Scientist: The target is a CheW-like domain-containing protein from Neptunomonas: MNCILVEVFGVRVALPFEAIEGAISLNSVTMQLDNEHAWVLGSFGSSVAYTRIVDTAGWIMPHKYDAERSSYKEVVILKGRRWALSCDELLQSVHIPMHEINWNSDKTNRPWLMGTYMKEKCAILDIPTLIGEFEEALNL

The starting nanobody, numbered sequentially along its chain, is: QVQLQESGGGLVQAGGSLRLSCAASGNISSILEMGWYRQAPGKEREFVAGIARRDTDYADSVKGRFTISRDNAKNTVYLQMNSLKPEDTAVYYCAAKTWRTSPPYWGQGTQVTVSS

A model of the two together, with the target as the first chain:
């Protein structure tokens, strides 16, 4: 599995390449703030093709989340371009052998967690599941 | 603005149980995590338990004895405290961590006293 490794609040996170379209600097984004969804930092693009930026650390590590320590610098655009993840830093590309993944066996609490890879000390995200959670949350 | 109201504290013998409640009101949609902290006299406030959506977290000292849960219809979080020990004696505070805002909102606290 080929992934991009990123950093979010000091935690290393692996994003499967097949689930992303690209990454841009947060500084290069002209962002419209979202008044209805606290977990959305804002959006960018046209009214017919816009992308919402998620407050990633709060979603995936709510217990560690601290708004004063938020230091997002990068935006990773997810497949479909409706959603993007904010992160602190893009690190590197990695190849993760499937048999070296510690698969998440408890999908009840964190269904978006695919598993862990100890060689890189990272969590691997199930991006399609995560997008599904974002789409459900929009209707609340 | 988020307002928190605790209830359920009291005096209990060691080995007993209590259930604390924390009702939230105001800007509920801004809440990321609700949880419980406690402060014994002369000590700093310490984390006890937290819940975000369905993901829960516990301090090591209470794992297996305390259970945090949430009733979304009532915007209320509960702390079921079993097998209580004298060292659990403290003022228990409800806290609400919100998206993009720090510090958390706090309740007024409720006293829990465990006699030996």
């Amino acid at each position: 599995m080929n992934c991009i490794l990123v950093e979010v609040f000091g935690v290393r996170v692996a994003l499967p390449f097949e689930a992303i379209e690209g990454a841009i600097s947060l500084n290069s984004v002209t962002m419209q703030l979202d008044n209805e969804h606290a977990w959305v930092l804002g959006s960018f693009g046209s009214s017919v093709a816009y992308t919402r930026i998620v407050d990633t650390a709060g979603w995936i590590m709510p217990h560690k989340y601290d708004a004063e320590r938020s230091s997002y610098k990068e935006v990773v655009i997810l497949k479909g371009r409706r959603w993007a993840l904010s992160c602190d830093e893009l690190l590197q590309s990695v190849h993760i052998p499937m048999h070296e993944i510690n698969w998440n066996s408890d999908k009840t609490n964190r269904p978006w967690l695919m598993g862990t890879y100890m060689k890189e000390k990272c969590a691997i995200l199930d991006i399609p599941t995560l997008i599904g959670e974002f789409e459900e949350a929009l209707n609340l | 603005q988020v307002q928190l109201q605790e209830s359920g504290g009291g005096l209990v013998q060691a080995g007993g149980s209590l259930r604390l409640s924390c009702a939230a009101s105001g800007n509920i949609s801004s809440i990321l995590e609700m949880g419980w902290y406690r402060q014994a006299p002369g000590k700093e406030r310490e984390f006890v338990a937290g819940i975000a959506r369905r993901d829960t977290d516990y301090a090591d000292s209470v794992k297996g004895r305390f259970t945090i849960s949430r009733d979304n219809a009532k915007n209320t979080v509960y702390l079921q405290m079993n097998s209580l020990k004298p060292e659990d004696t403290a003022v228990y505070y409800c806290a609400a961590k919100t998206w993009r805002t720090s510090p958390p909102y706090w309740g007024q606290g409720t006293q829990v006293t465990v006699s030996s």

Colleague: The structures, and every judgement that binding rises, falls or holds, are computed rather than measured.

Scientist: The first trial is W99I in the binder's CDR3, where Trp99 rests against the target's Ala38, Trp39, Asp55, Gly58 and Trp59. How does it rate as a change to binding?

Colleague: Very harmful, by prediction, so the starting design remains the reference. No reliable bound arrangement emerges for the variant. A compact, branched isoleucine probably cannot cover the surface that the broad indole ring spans.

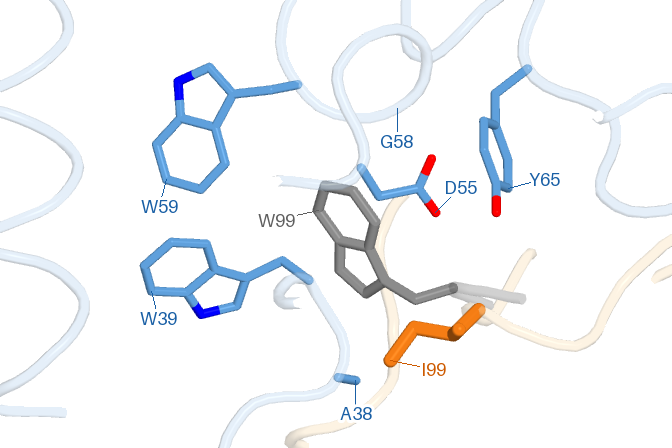
W99I overlaid on the earlier pose, with the old side chain gray, the new one orange, and target Ala38, Trp39, Asp55, Gly58, Trp59 and Tyr65 blue. These views use one predicted model apiece and draw its polar contacts as dashes; a bond that most other predictions lack is treated as absent in the text.

Scientist: Thr98 in CDR3 only grazes the target's Tyr65. Is the T98S variant predicted to be the better binder?

Colleague: Yes, predicted better, and it becomes the reference. Ser98 still just brushes Tyr65, while the binder's Arg100 stops packing against target Ala38. The contacts don't explain the gain.

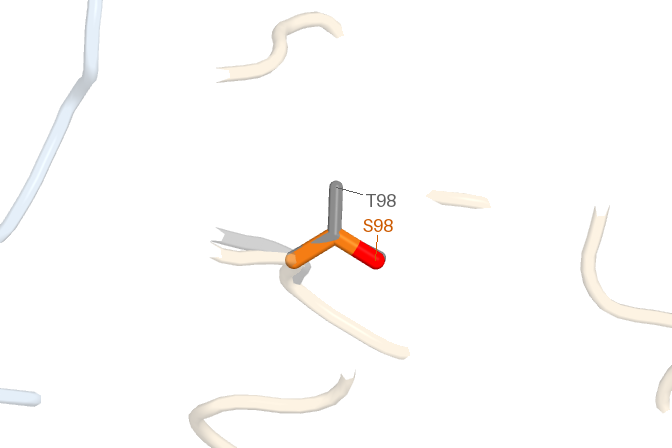
T98S, with no target residue close enough to draw.

Scientist: Ala52 in CDR2 sits against the target's Pro62. Does A52V give the target a stronger partner than the reference?

Colleague: No, a weaker one is predicted, so alanine stays. Val52 still meets Pro62, and the binder's Arg53 gains a hydrogen bond to the backbone of target Trp59. The two extra methyl groups may crowd a close fit, though the contacts themselves show no loss.

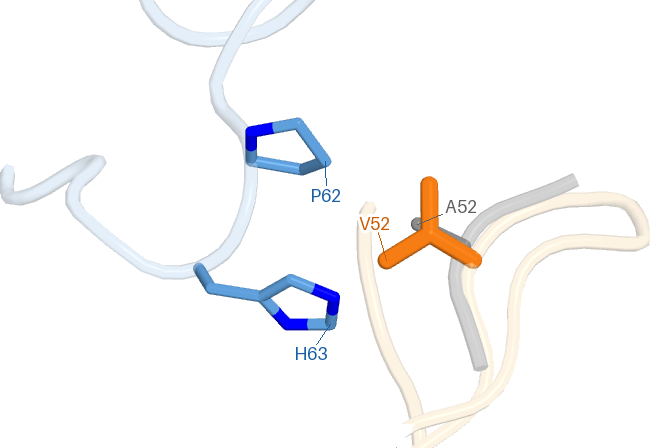
A52V beside target Pro62 and His63.

Scientist: Thr101 in CDR3 has only a glancing contact with target Ala67. Is T101R expected to keep, gain or lose binding?

Colleague: It is expected to keep it, and the reference is unchanged. Arg101 hardly engages Ala67 either. The binder's Asp55 loses its backbone hydrogen bond to target His63, and its Arg100 comes away from target Leu41, at no apparent net cost. The long new side chain probably finds room in solvent.

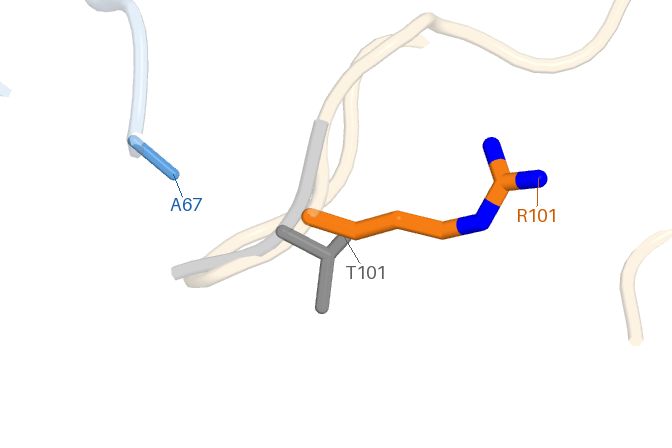
T101R beside target Ala67.

Scientist: Pro104, further along CDR3, has no consistent contact with the target. Is P104L favourable or unfavourable for binding?

Colleague: Strongly unfavourable in the prediction, so proline stays. Leu104 makes no lasting contact either, and the binder's Ser102 loses its packing against target Glu68. Proline restricts the backbone, so it may hold the loop in a useful shape without touching the target.

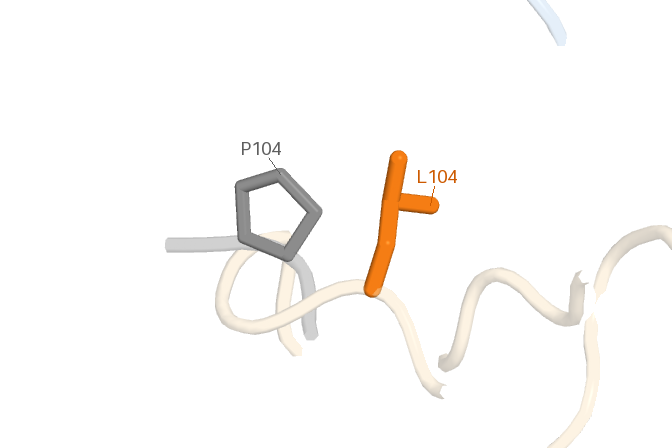
P104L, with no target residue within drawing range.

Scientist: Lys97 in CDR3 hydrogen-bonds to the backbone of target Pro62, His63 and Tyr65, and also lies against Tyr65. How does K97P alter the interaction?

Colleague: The predicted interaction is greatly diminished, and Lys97 is retained. The variant cannot be placed on the target with confidence. Proline lacks the ammonium group that lets lysine donate hydrogen bonds to several carbonyls at once, and it may also distort the base of the loop.

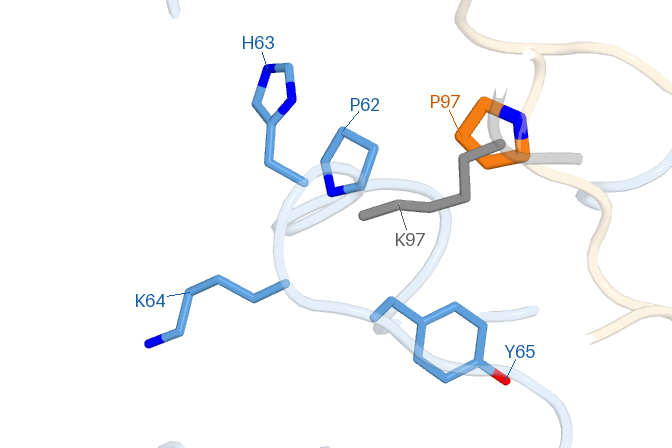
K97P beside target Pro62, His63, Lys64 and Tyr65.

Scientist: In the reference, Arg53 of CDR2 leans on target Trp59 and forms a salt bridge with Glu133. How would you rate R53Y?

Colleague: Most likely very harmful to binding, going by the prediction, so it is dropped. No convincing bound pose is found. Tyrosine could in principle pack against a tryptophan, but it has no positive charge for Glu133, and its rigid ring may not fit where flexible arginine does.

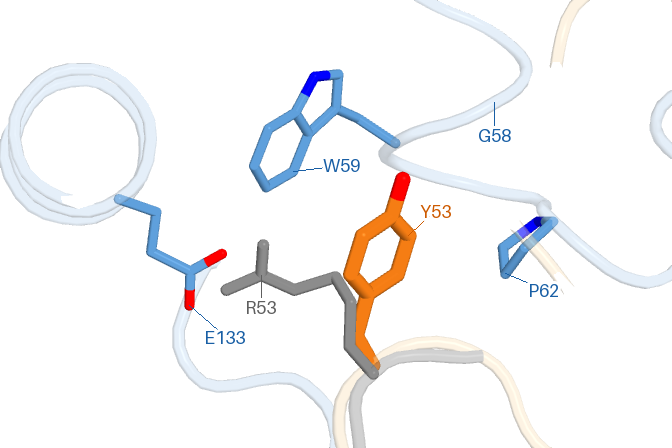
R53Y overlaid on the earlier pose, with target Gly58, Trp59, Pro62 and Glu133.

Scientist: The binder's Ser98 makes only slight contact with target Tyr65. Is S98L predicted to bind better?

Colleague: Yes, it is predicted better, and Leu98 goes into the reference. Its contact with Tyr65 remains marginal, so no new interaction accounts for the gain. An effect on the loop's conformation is possible. Since both serine and leucine outdo threonine, losing the branch at the beta carbon may help.

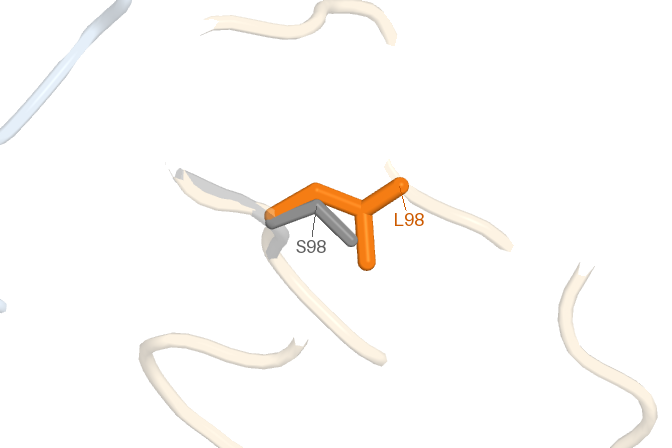
S98L, with no target residue near enough to show.

Scientist: Leu32 in CDR1 nestles against target Gly58, Pro62 and Tyr65. Does L32K make a stronger partner?

Colleague: No, a far weaker one as modelled, so leucine stays. Lys32 packs against Gly58 and Pro62 and hydrogen-bonds to the backbone of Pro62 and Tyr65. Meanwhile the binder's Lys97 loses its bonds to those same two residues, along with its packing on Tyr65. The new lysine seems to compete for a site already served, while bringing two positive charges close together.

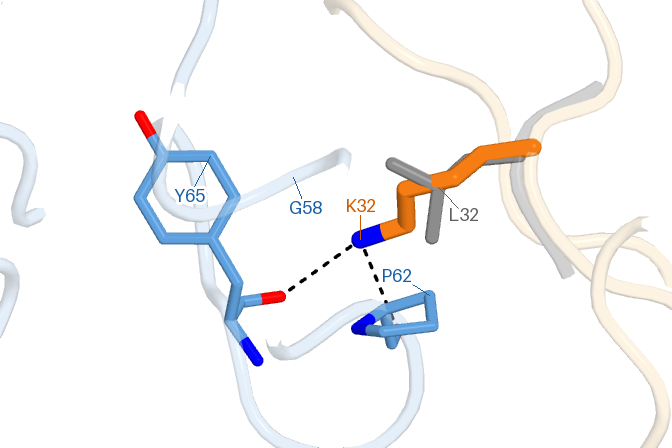
L32K beside target Gly58, Pro62 and Tyr65.

Scientist: Arg100 in CDR3 hydrogen-bonds to the backbone of target Val40, touches Leu41, and bonds to Tyr65 through its own backbone. Should R100Y keep, gain or lose binding?

Colleague: It is expected to lose a great deal, and the reference stands. The variant has no dependable pose. Tyrosine probably cannot reproduce the reach and hydrogen bonding of arginine's guanidinium group toward Val40.

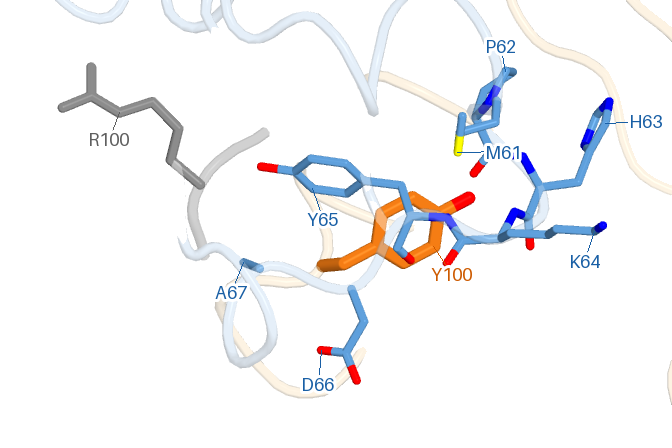
R100Y overlaid on the earlier pose, with the target stretch from Met61 to Ala67.

Scientist: Back at the binder's Leu32, against target Gly58, Pro62 and Tyr65, is L32F favourable or unfavourable?

Colleague: Highly unfavourable for predicted binding, so it is set aside. Where the variant would sit is uncertain. Phenylalanine keeps the position hydrophobic, which suggests that shape matters too: a larger, flat ring may not fit the space that leucine fills.

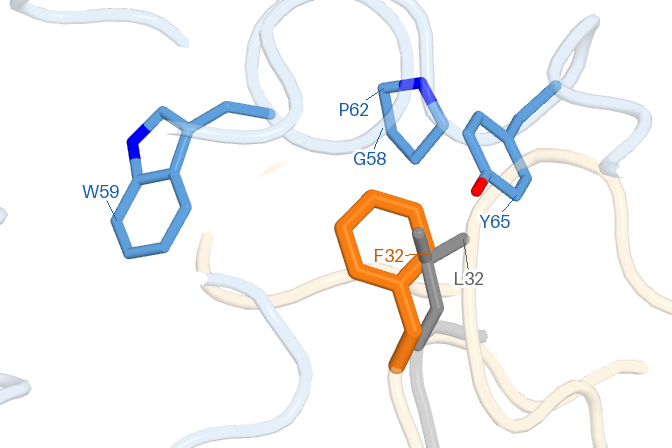
L32F overlaid on the earlier pose, with target Gly58, Trp59, Pro62 and Tyr65.

Scientist: R53V replaces the CDR2 arginine that contacts target Trp59 and Glu133. What does this substitution do to the interaction?

Colleague: The computed interaction is sharply diminished, and Arg53 stays. Val53 has no stable target contact, and the pose shifts. The binder's Glu33 and the backbone of its Asp55 lose hydrogen bonds to target His63, and its Arg54 leaves target Asn109. Taken with the tyrosine result, this suggests that arginine's length and charge help position the whole binder.

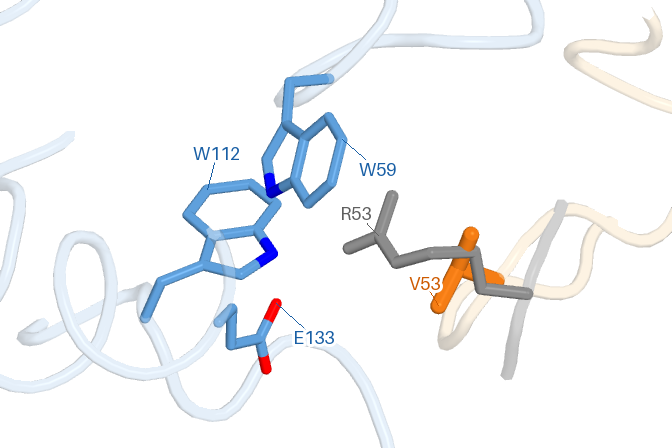
R53V with target Trp59, Trp112 and Glu133.

Scientist: The binder's Trp99 spans target Ala38, Trp39, Asp55, Gly58 and Trp59. How does W99F rate?

Colleague: Very harmful to modelled binding, so tryptophan is kept. Phe99 preserves the other contacts but no longer reaches Trp59. Being aromatic is apparently not enough. Both this and the isoleucine result point to a need for the full double ring.

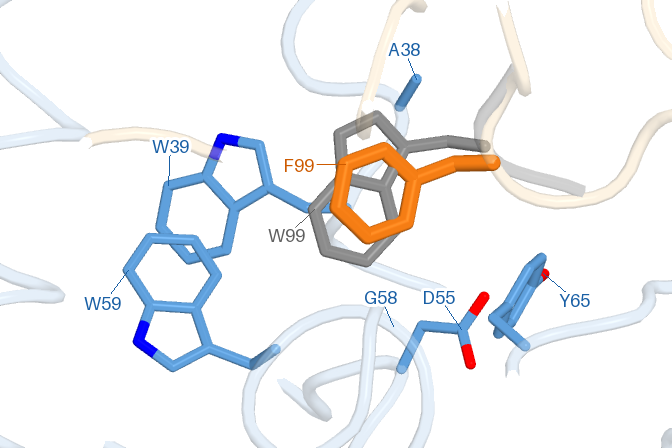
W99F among target Ala38, Trp39, Asp55, Gly58, Trp59 and Tyr65.

Scientist: Thr56 in CDR2 skims target His63 and Asn109. Is T56I predicted to be the better binder?

Colleague: No, predicted comparable, and it is not carried forward. Ile56 lightly touches only His63, and the binder's Asp55 gains packing against target Pro62. The threonine hydroxyl seems to contribute little at this peripheral position.

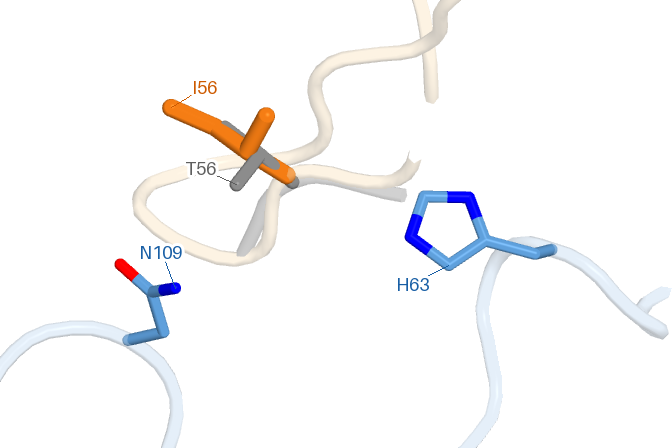
T56I beside target His63 and Asn109.

Scientist: A52E changes the CDR2 alanine that lies on target Pro62. Does the target get a stronger partner?

Colleague: No, a much weaker one is predicted, so Ala52 remains. No trustworthy pose results. Glutamate would bring bulk and charge up against a nonpolar proline ring. With valine also disfavoured, limited space is a plausible common cause, and burying a charge may add to the cost.

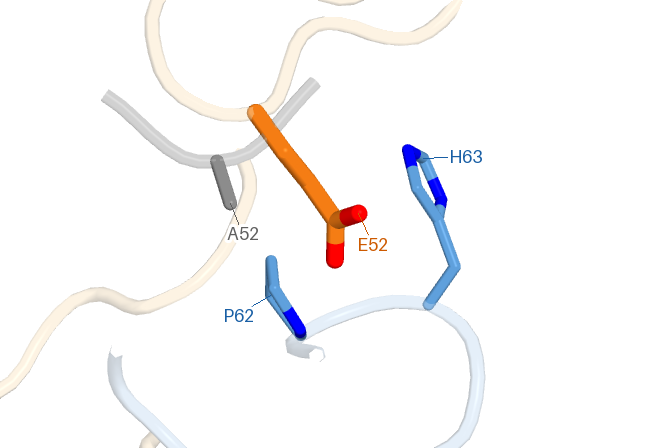
A52E beside target Pro62 and His63.

Scientist: Glu33 in CDR1 both hydrogen-bonds to target His63 and packs against it. Is E33I expected to keep, gain or lose binding?

Colleague: A large loss is expected, and glutamate stays. Ile33 contacts target Pro62 instead. The binder's Asp55 loses a hydrogen bond to His63, and its Lys97 loses those to the backbone of Pro62 and His63. Glu33 probably organises a polar network around the histidine, which a hydrocarbon side chain cannot do.

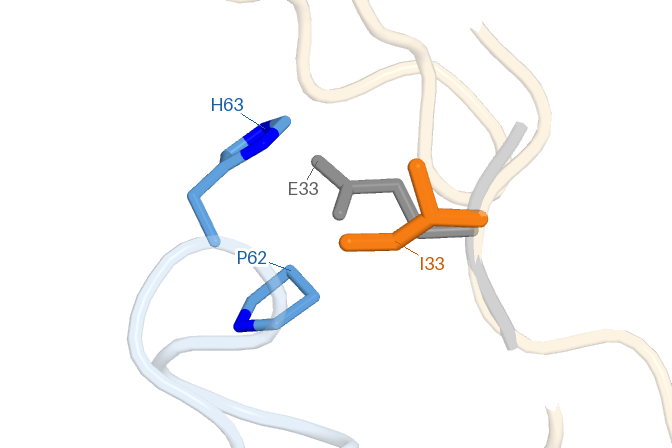
E33I beside target Pro62 and His63.

Scientist: Ile51 in CDR2 scarcely meets target His63. Is I51R favourable or unfavourable?

Colleague: Neither; it looks neutral in the prediction, and the reference keeps isoleucine. Arg51 is just as marginal to His63, while the binder's Ser102 gains a hydrogen bond to target Asp66. Such limited contact may be why so large a chemical change makes little difference.

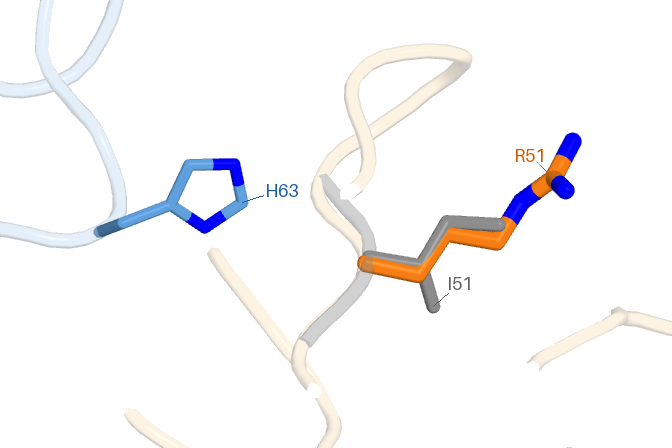
I51R beside target His63.

Scientist: Arg54 in CDR2 lies against target Asn109 and Pro111 and forms a salt bridge with Glu133. How does R54H alter the interaction?

Colleague: It is predicted to diminish it, so arginine stays. His54 packs against Pro111 and Glu133, hydrogen-bonds to Glu133, and makes a backbone-to-backbone bond with target Arg110. The binder's Arg53 gains a salt bridge to target Glu136, and its Asp55 gains packing on target Pro62 and His63 but loses its backbone bond to His63. The additions apparently do not make up for the losses, chiefly perhaps the salt bridge to Glu133, as histidine is mostly uncharged.

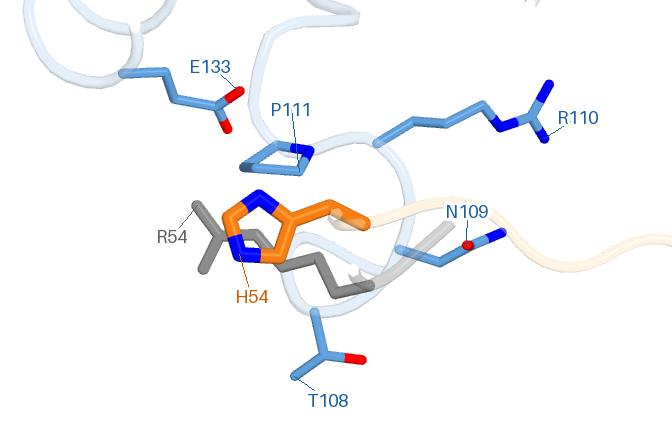
R54H with target Thr108, Asn109, Arg110, Pro111 and Glu133.

Scientist: Which design is best overall?

Colleague: The one carrying T98L, reached by way of serine. With that single substitution it is predicted to bind far better than the start, and its interface is modelled with confidence. Its sequence is: QVQLQESGGGLVQAGGSLRLSCAASGNISSILEMGWYRQAPGKEREFVAGIARRDTDYADSVKGRFTISRDNAKNTVYLQMNSLKPEDTAVYYCAAKLWRTSPPYWGQGTQVTVSS

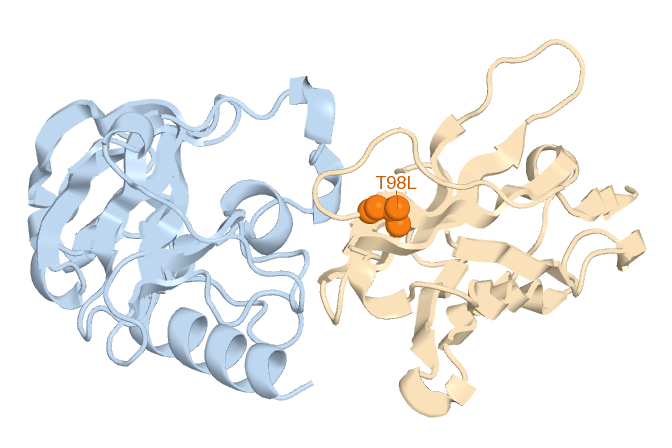
The final complex, with the target pale blue, the binder pale orange and the binder's Leu98 as orange spheres.

Scientist: What does this target want from a binder?

Colleague: The predictions favour closely fitted nonpolar groups around the target's Gly58, Trp59 and Pro62. On the binder, that means a full indole at position 99, leucine at 32 and a small alanine at 52. They also favour a polar network in which the binder's Glu33 and Asp55 hold target His63, while its Lys97 bonds to the surrounding backbone. Long, positively charged side chains complete the interface, with the binder's Arg53 and Arg54 pairing with target Glu133 and its Arg100 reaching the backbone of target Val40.

They argue against shrinking Trp99, enlarging Ala52, putting a ring or a competing lysine at 32, or giving up the charged side chains at 33, 53, 54, 97 and 100. Pro104 is worth keeping too, probably for loop shape. Binder positions with little target contact are otherwise the promising ones to vary: 51, 56 and 101 each tolerate the substitution tried, and 98 gives the predicted gains, with leucine preferred for reasons the contacts do not reveal.